The binder covers a patch of 7,8-dihydroneopterin aldolase from Bacteroidota where strands present aromatic and acidic side chains, bordered by a helix and loops. It is an 80-residue minibinder.

Target sequence: MNGRIALEGLEFHAYHGVYPHERESGNFFEIDIAVETDFTQGAAHDDLRGTVNYETLFKIVKDEMEKPSKLLETVAEKIVSDVLEMLPPVAIVELKISKLNPPIGGKCKKATILLTRRR

Starting binder: GDKVEKLPNGNYLVTLKVQGEEYRVPLQISAEEGKPIRVKFPVKNIIYSLDLTDTSLTVEEVIELGIKAAKEVIKELLAQ

Predicted starting complex, target first:
């Protein structure tokens, strides 16, 4: 039986974007990330070694947000790939990454990429 | 003095001087009817947030309060 561990409402200022002004001045981003894993042993023994440490999950996200990419899809793909590579117990990773107030020529609160990846 | 530039995404890029050093800080201002005005800004990759309950403030006044808050954060971090 898998459980679900999530970090919700992560906030970053980062330089992802196709326009030069985005890469120069940046945008604000919101990220929700969740992983499915069997943490039965971690819970039973009160031991981080039997679960996924959400501090490690945060570090993976933070490290990728610090590397500018043109496409938000590219950032999303890198994050989910890193999670599966670096956290073997993760069976499924779900990512929602949003660029706030995207420069699309009209009023829009968020441009969002949703990505789910199974091992 | 401090310099303010409106960005294509609607944020304001402010150029601040603190202790002789120049900082370029983007301000995100959110305002909805019936809610506090919120200013968010990054310093050293940390997002800080300022809620302003006086909803009668002009954009210029909100920006000045955001600038003041950003300078205080930078001063605090330099003192560590």
């Amino acid at each position: 039986m898998n459980g679900r561990i999530a970090l919700e409402g992560l906030e970053f200022h980062a330089y992802h974007g196709v326009y030069p002004h985005e890469r120069e001045s940046g945008n604000f981003f919101e990220i929700d990330i969740a992983v499915e894993t069997d943490f039965t042993q971690g819970a039973a023994h009160d031991d981080l070694r039997g679960t996924v440490n959400y501090e490690t999950l945060f570090k993976i996200v933070k490290d990728e947000m610090e590397k500018p990419s043109k496409l938000l899809e590219t950032v999303a793909e890198k994050i989910v790939s890193d999670v599966l590579e670096m956290l073997p117990p993760v069976a499924i990773v779900e990512l929602k990454i949003s660029k706030l107030n995207p420069p699309i020529g009209g009023k829009c609160k968020k441009a969002t990429i949703l990505l789910t990846r199974r091992r | 003095g401090d310099k303010v530039e409106k960005l294509p995404n609607g944020n304001y890029l402010v150029t601040l001087k603190v202790q002789g050093e120049e900082y370029r800080v983007p301000l995100q201002i959110s305002a909805e009817e019936g809610k506090p005005i919120r200013v968010k800004f990054p310093v050293k990759n940390i997002i800080y947030s300022l809620d302003l309950t006086d909803t009668s403030l002009t954009v210029e006044e909100v920006i000045e309060l955001g600038i003041k808050a950003a300078k205080e954060v930078i001063k605090e971090l330099l003192a560590q």

Every structure and change in binding here is computed, not measured. Each mutant is compared with the template, the best design so far, and all mutations are in the binder.

Problem: Should we prioritize proline 8 to tyrosine with leucine 65 to histidine? Pro8, in a loop, rests on target His21, while helical Leu65 makes no lasting contact.

Solution: Yes, predicted binding rises, and this becomes the template. Tyr8 hydrogen-bonds to target Asn27 and lies against Pro102 and Pro103, while binder Asn9 switches to target Asn101. His65 stays out of contact, so the loop is the likelier cause, though neither mutation is tested alone.

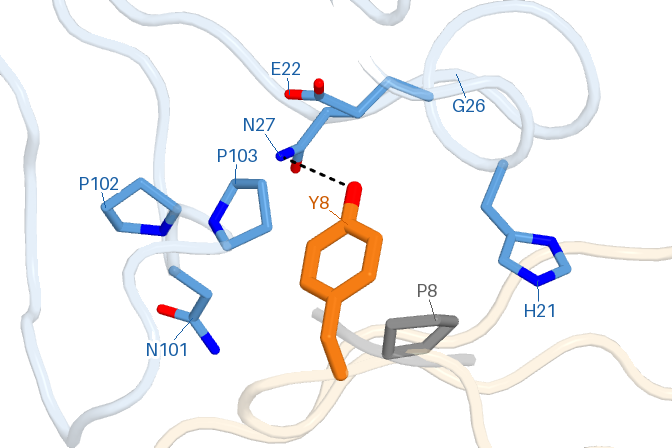
Proline 8 (old side chain, gray) to tyrosine (new, orange), with target His21, Asn27, Pro102 and Pro103 (blue). Only one of the repeated predictions is pictured each time, with dashes for its possible hydrogen bonds; only those that persist from model to model count as bonds in the text.

Problem: Might asparagine 11 to serine with alanine 31 to asparagine bind more poorly? Asn11, on strand 2, hydrogen-bonds to the backbone of target Asn101; loop residue Ala31 grazes target Lys107.

Solution: Yes, poorer binding is expected. Ser11 loses that backbone bond, perhaps for lack of reach, and binder Asn9 loses its own. Asn31 adds no contact.

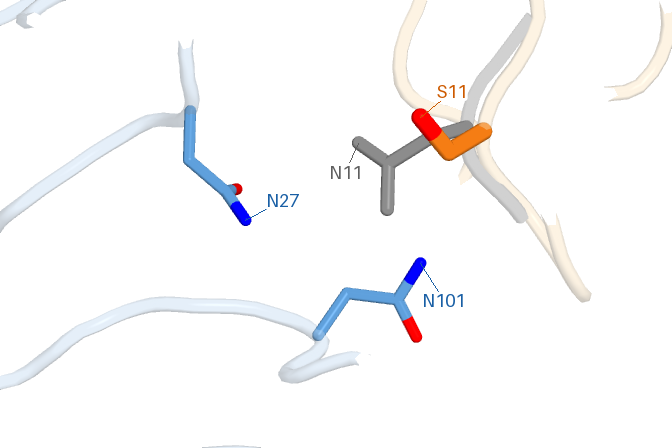
Asparagine 11 to serine, with target Asn27 and Asn101.

Problem: Does isoleucine 29 to leucine with glutamate 32 to tryptophan improve, impair or maintain binding? Ile29, on strand 3, bonds through its backbone to target Asn101; loop residue Glu32 forms a salt bridge with target Lys109.

Solution: Predicted binding is maintained, and the template stays. Leu29 keeps the backbone bond. Trp32 spreads over target Lys107, Cys108 and Lys109, which may offset the lost salt bridge.

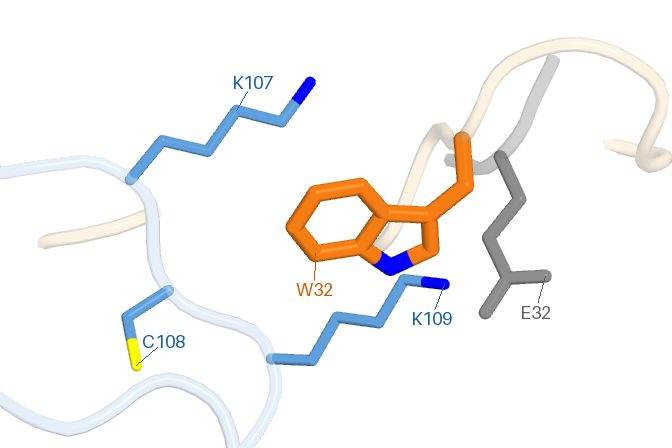
Glutamate 32 to tryptophan, with target Lys107, Cys108 and Lys109.

Problem: What should we expect from proline 26 to glutamate with isoleucine 47 to asparagine? Pro26, on strand 3, brushes target His13 and Ser25; Ile47, on strand 5, sits against target Glu11, Phe12 and Phe28.

Solution: Predicted binding is greatly impaired relative to the template, and the binder cannot be placed reliably. Polar side chains probably suit this aromatic patch badly, since burying them costs their bonds to water.

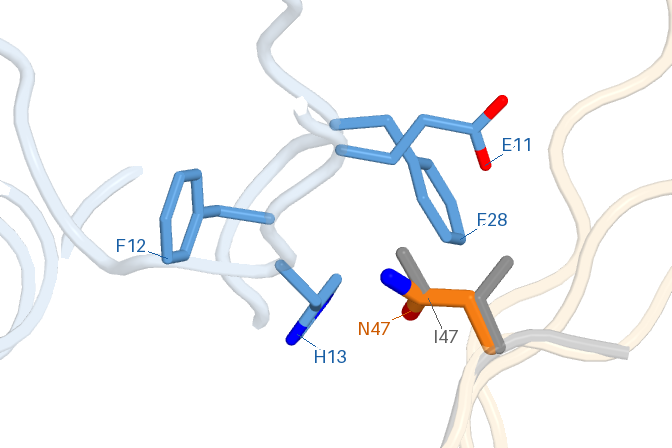
Isoleucine 47 to asparagine, laid onto the template's pose, with target Glu11, Phe12, His13 and Phe28.

Problem: Which word describes the effect of asparagine 9 to lysine with glycine 10 to asparagine? Loop residue Asn9 hydrogen-bonds to the target backbone at Asn101, Pro102 and Cys108; Gly10, on strand 2, skims target Asn101.

Solution: Decline, predicted to be steep. No dependable binding arrangement emerges. Lysine may be unable to replace asparagine's bonds, or the chain may need glycine's flexibility.

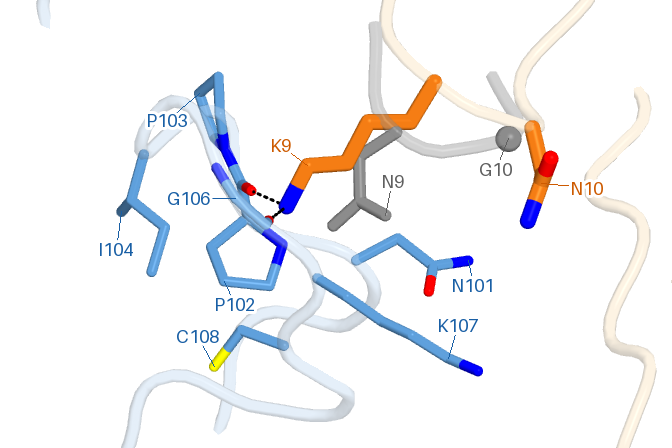
Asparagine 9 to lysine and glycine 10 to asparagine, with target Asn101, Pro102 and Cys108.

Problem: Is proline 42 to alanine with isoleucine 47 to valine likely to make the binder stickier? Pro42, on strand 4, meets target His13 and Phe28; Ile47 covers target Glu11, Phe12 and Phe28.

Solution: Yes, it is predicted to be stickier, and both mutations join the template. Both smaller residues keep those contacts, Val47 adds target His13, and binder Pro26 reaches target Phe28. Trimming the pair may let the sheet settle closer.

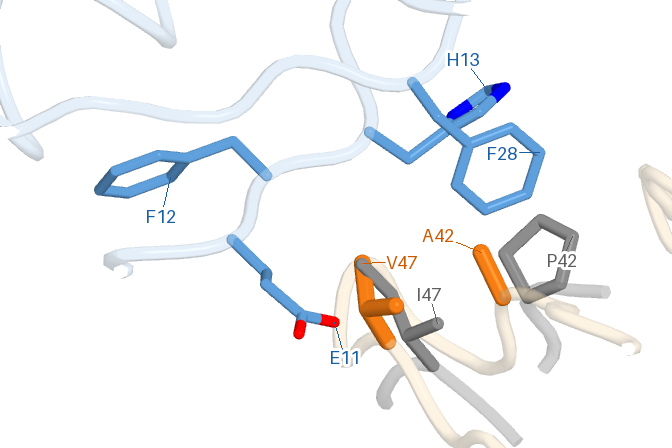
Isoleucine 47 to valine and proline 42 to alanine, with target Glu11, Phe12, His13 and Phe28.

Problem: Does glutamine 28 to phenylalanine with lysine 40 to tyrosine deserve priority? Gln28, on strand 3, touches target Phe28, Leu100 and Asn101, bonding to Leu100's backbone. Lys40, on strand 4, pairs with target Glu11 and touches Phe28 and Leu100.

Solution: No, predicted binding falls sharply. The rings keep the packing but lose both polar links, and binder Asn9 and Asn11 shed hydrogen bonds. Lost charge and added bulk could both contribute.

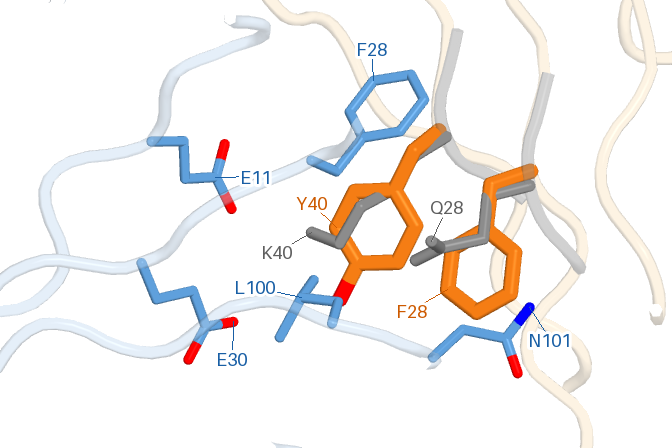
Glutamine 28 to phenylalanine and lysine 40 to tyrosine, with target Glu11, Phe28 and Leu100.

Problem: Might leucine 7 to glutamine with valine 47 to alanine weaken binding? Leu7, on strand 1, just reaches target Ser25; Val47 contacts target Glu11, Phe12, His13 and Phe28.

Solution: Yes, much poorer binding is expected. Gln7 gains a hydrogen bond to target Ser25, but Ala47 retains only target Phe28. A lone methyl group probably leaves a gap.

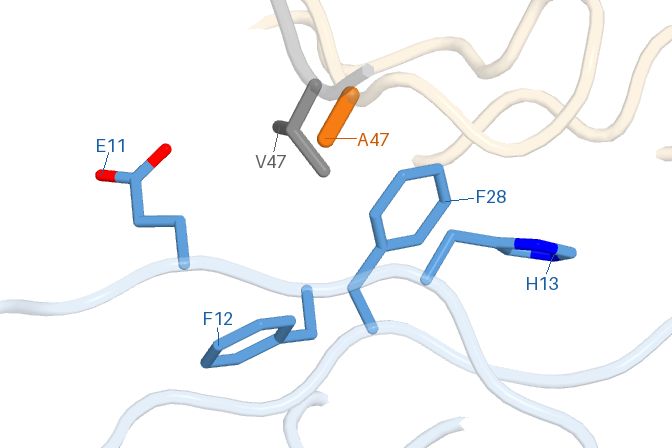
Valine 47 to alanine, with target Glu11, Phe12, His13 and Phe28.

Problem: Does proline 26 to valine with phenylalanine 41 to tyrosine help, hurt or change nothing? Pro26 lies against target His13 and Phe28; Phe41, on strand 4, grazes the latter.

Solution: It is predicted to hurt badly. Both positions keep their contacts, which leaves the drop largely unexplained, although binder Asn9 shifts from target Asn101 to Asn27.

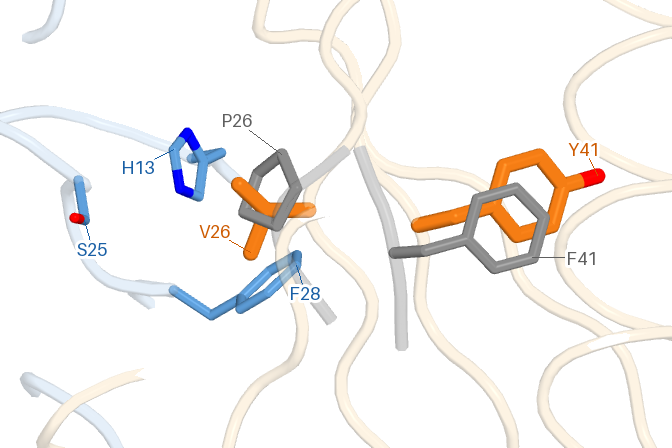
Proline 26 to valine and phenylalanine 41 to tyrosine, with target His13, Ser25 and Phe28.

Problem: How should leucine 7 to glutamate with glutamate 32 to valine compare with the template? Leu7 brushes target Ser25, and Glu32 pairs with target Lys109.

Solution: Binding is expected to be far weaker. Glu7 hydrogen-bonds to target Ser25, but Val32 hardly reaches target Lys109. Unlike tryptophan, valine offers little packing in place of the salt bridge, a plausible cause, though Glu7 may share the blame.

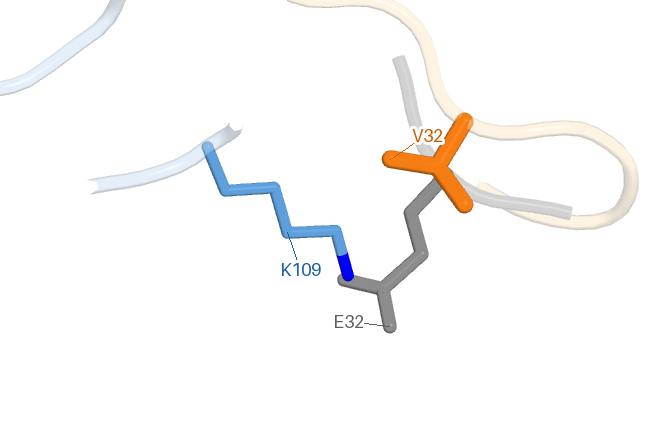
Glutamate 32 to valine, with target Lys109.

Problem: What follows from lysine 40 to alanine with valine 47 to isoleucine? Lys40 bridges to target Glu11, and Val47 sits on the aromatic patch.

Solution: Decline is the prediction. Ile47 keeps valine's partners, while Ala40 loses target Glu11 and Leu100. Binder Arg38 takes over the salt bridge, apparently without making up the difference.

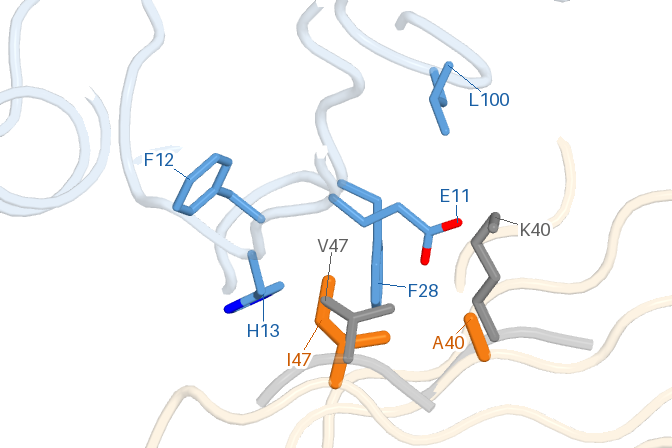
Valine 47 to isoleucine and lysine 40 to alanine, with target Glu11, Phe28 and Leu100.

Problem: Would glutamine 28 to tryptophan with alanine 42 to tyrosine make the binder stickier? Gln28 bonds to the backbone of target Leu100; Ala42 touches target His13 and Phe28.

Solution: No, it is modelled as far less sticky. The packing partners remain, but that bond disappears, along with bonds from binder Asn9 and Asn11. The large rings may wedge the surfaces apart.

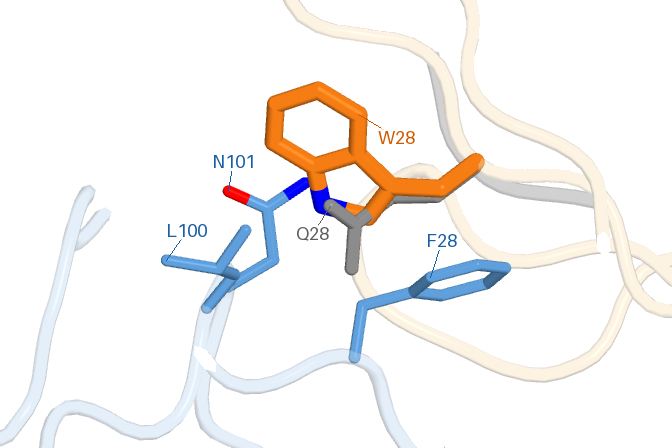
Glutamine 28 to tryptophan, with target Phe28, Leu100 and Asn101.

Problem: Should we prioritize asparagine 9 to alanine with lysine 40 to valine? Asn9 bonds to the target loop around Asn101, and Lys40 pairs with target Glu11.

Solution: No, computed binding drops steeply. Ala9 only skims target Asn101, and Val40 keeps just target Phe28. Binder Arg38 steps in again, but removing two polar anchors probably costs too much.

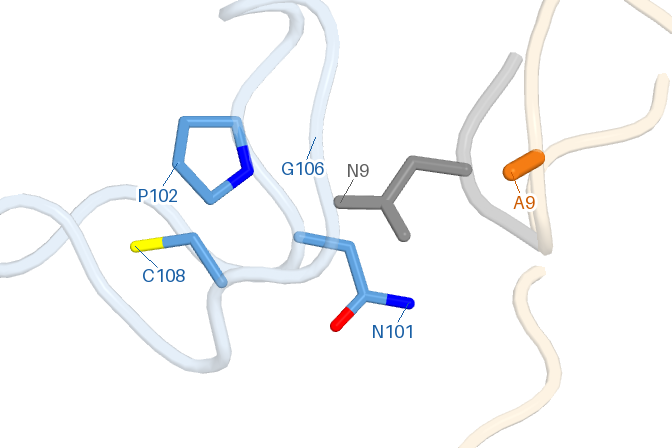
Asparagine 9 to alanine, with target Asn101, Pro102 and Cys108.

Problem: Might proline 26 to leucine with valine 47 to leucine bind more poorly? Both existing residues touch target His13 and Phe28, and Val47 also meets target Glu11 and Phe12.

Solution: Yes, poorer binding is expected. Leu47 keeps its partners, but Leu26 loses target His13, and binder Ala42 loses target Phe28. Longer side chains may disturb a close fit.

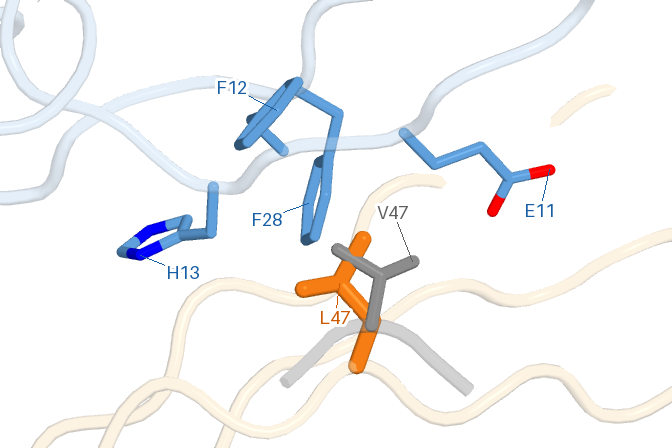
Valine 47 to leucine, with target Glu11, Phe12, His13 and Phe28.

Problem: Will asparagine 11 to serine with alanine 42 to arginine improve, impair or maintain binding? Asn11 bonds to the backbone of target Asn101; Ala42 rests on target His13 and Phe28.

Solution: It is predicted to impair it. Arg42 hydrogen-bonds to target His13 and Tyr15, and Ser11 to target Asn101, yet binder Asn9 loses bonds to the target backbone. Both Ser11 mutants loosen Asn9, suggesting that Asn11 supports it.

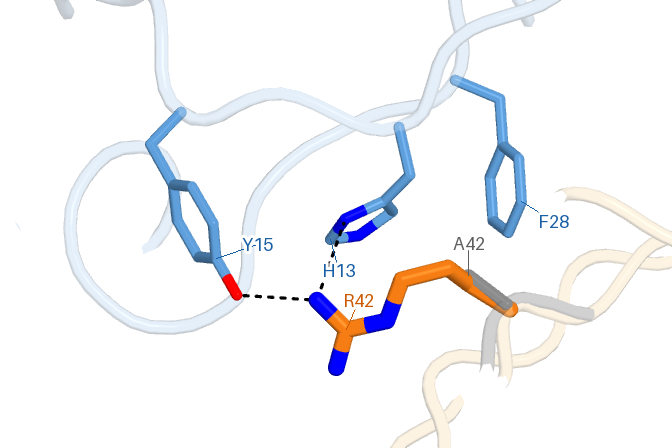
Alanine 42 to arginine, with target His13, Tyr15 and Phe28.

Problem: What is expected of glycine 10 to leucine with serine 49 to alanine? Gly10 lightly contacts target Asn101, and Ser49, on strand 5, grazes target Glu11.

Solution: Predicted binding is far below the template's, with no trustworthy placement. Both mutants that replace Gly10 end this way, hinting that a side chain fits badly there, though neither changes it alone.

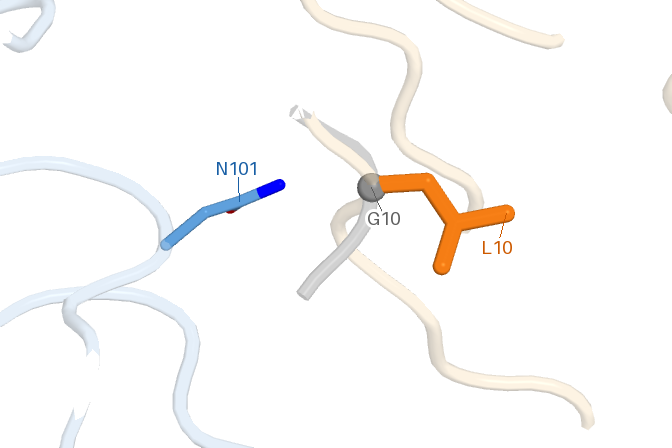
Glycine 10 to leucine, laid onto the template's pose, with target Asn101.

Problem: Which word sums up tyrosine 8 to phenylalanine with asparagine 9 to tryptophan? Tyr8 bonds to target Asn27 and touches His21, Pro102 and Pro103; Asn9 holds the target backbone.

Solution: Decline, by prediction. Phe8 rests on target His21 and Pro103, and Trp9 on target Asn101 and Lys107, but neither forms a hydrogen bond. Their packing seems an inadequate substitute.

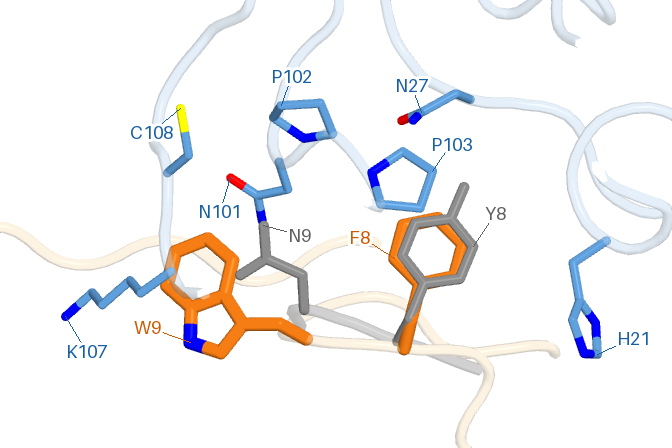
Tyrosine 8 to phenylalanine and asparagine 9 to tryptophan, with target His21, Asn27, Asn101 and Lys107.

Problem: Is tyrosine 8 to proline with glutamine 28 to methionine likely to be stickier? Tyr8 spans target His21, Asn27, Pro102 and Pro103; Gln28 contacts target Phe28, Leu100 and Asn101.

Solution: Yes, it is predicted to be stickier, and it becomes the template. Pro8 keeps only target His21, binder Asn9 returns to target Asn27, and Met28 lies against target Phe28 and Leu100. Flexible, nonpolar methionine may suit those neighbors better than glutamine or a rigid ring, though its effect is not isolated.

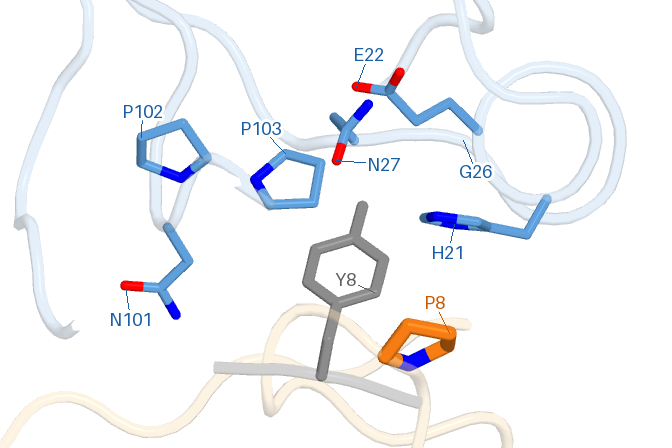
Tyrosine 8 to proline, with target His21, Asn27, Pro102 and Pro103.

This last mutant is the best overall, with a confidently modelled interface and far better predicted binding than the start. It carries glutamine 28 to methionine, proline 42 to alanine, isoleucine 47 to valine and leucine 65 to histidine.

Final binder: GDKVEKLPNGNYLVTLKVQGEEYRVPLMISAEEGKPIRVKFAVKNIVYSLDLTDTSLTVEEVIEHGIKAAKEVIKELLAQ

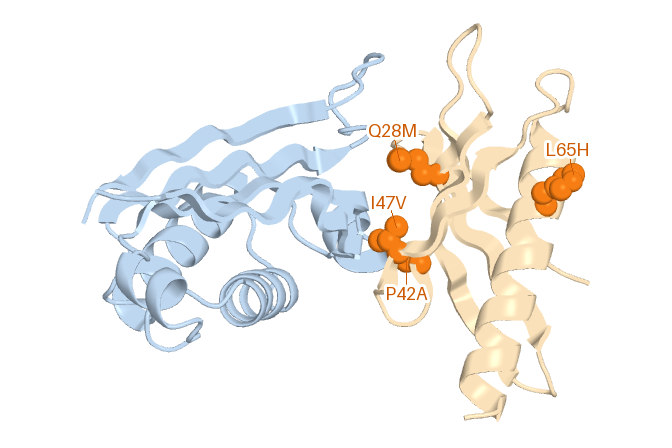
The final complex, with the target pale blue, the binder pale orange and side chains that differ from the start as orange spheres.

The predictions favor a close nonpolar fit around target His13, Phe28 and Leu100, supplied by binder Pro26, flexible Met28, small Ala42 and mid-sized Val47. Around this core they favor complementary charges, with binder Lys40 facing target Glu11 and Glu30, and binder Glu32 facing target Lys109, where tryptophan also seems tolerated. They also favor keeping Gly10 between Asn9 and Asn11, which hydrogen-bond to target Asn27 and Asn101.

Because mutations come in pairs, blame is tentative. Still, the predictions argue against aromatic rings at binder position 28, bulky residues at 42, a tiny or polar residue at 47, losing the charge at 40, and replacing Pro26 or residues 9 to 11.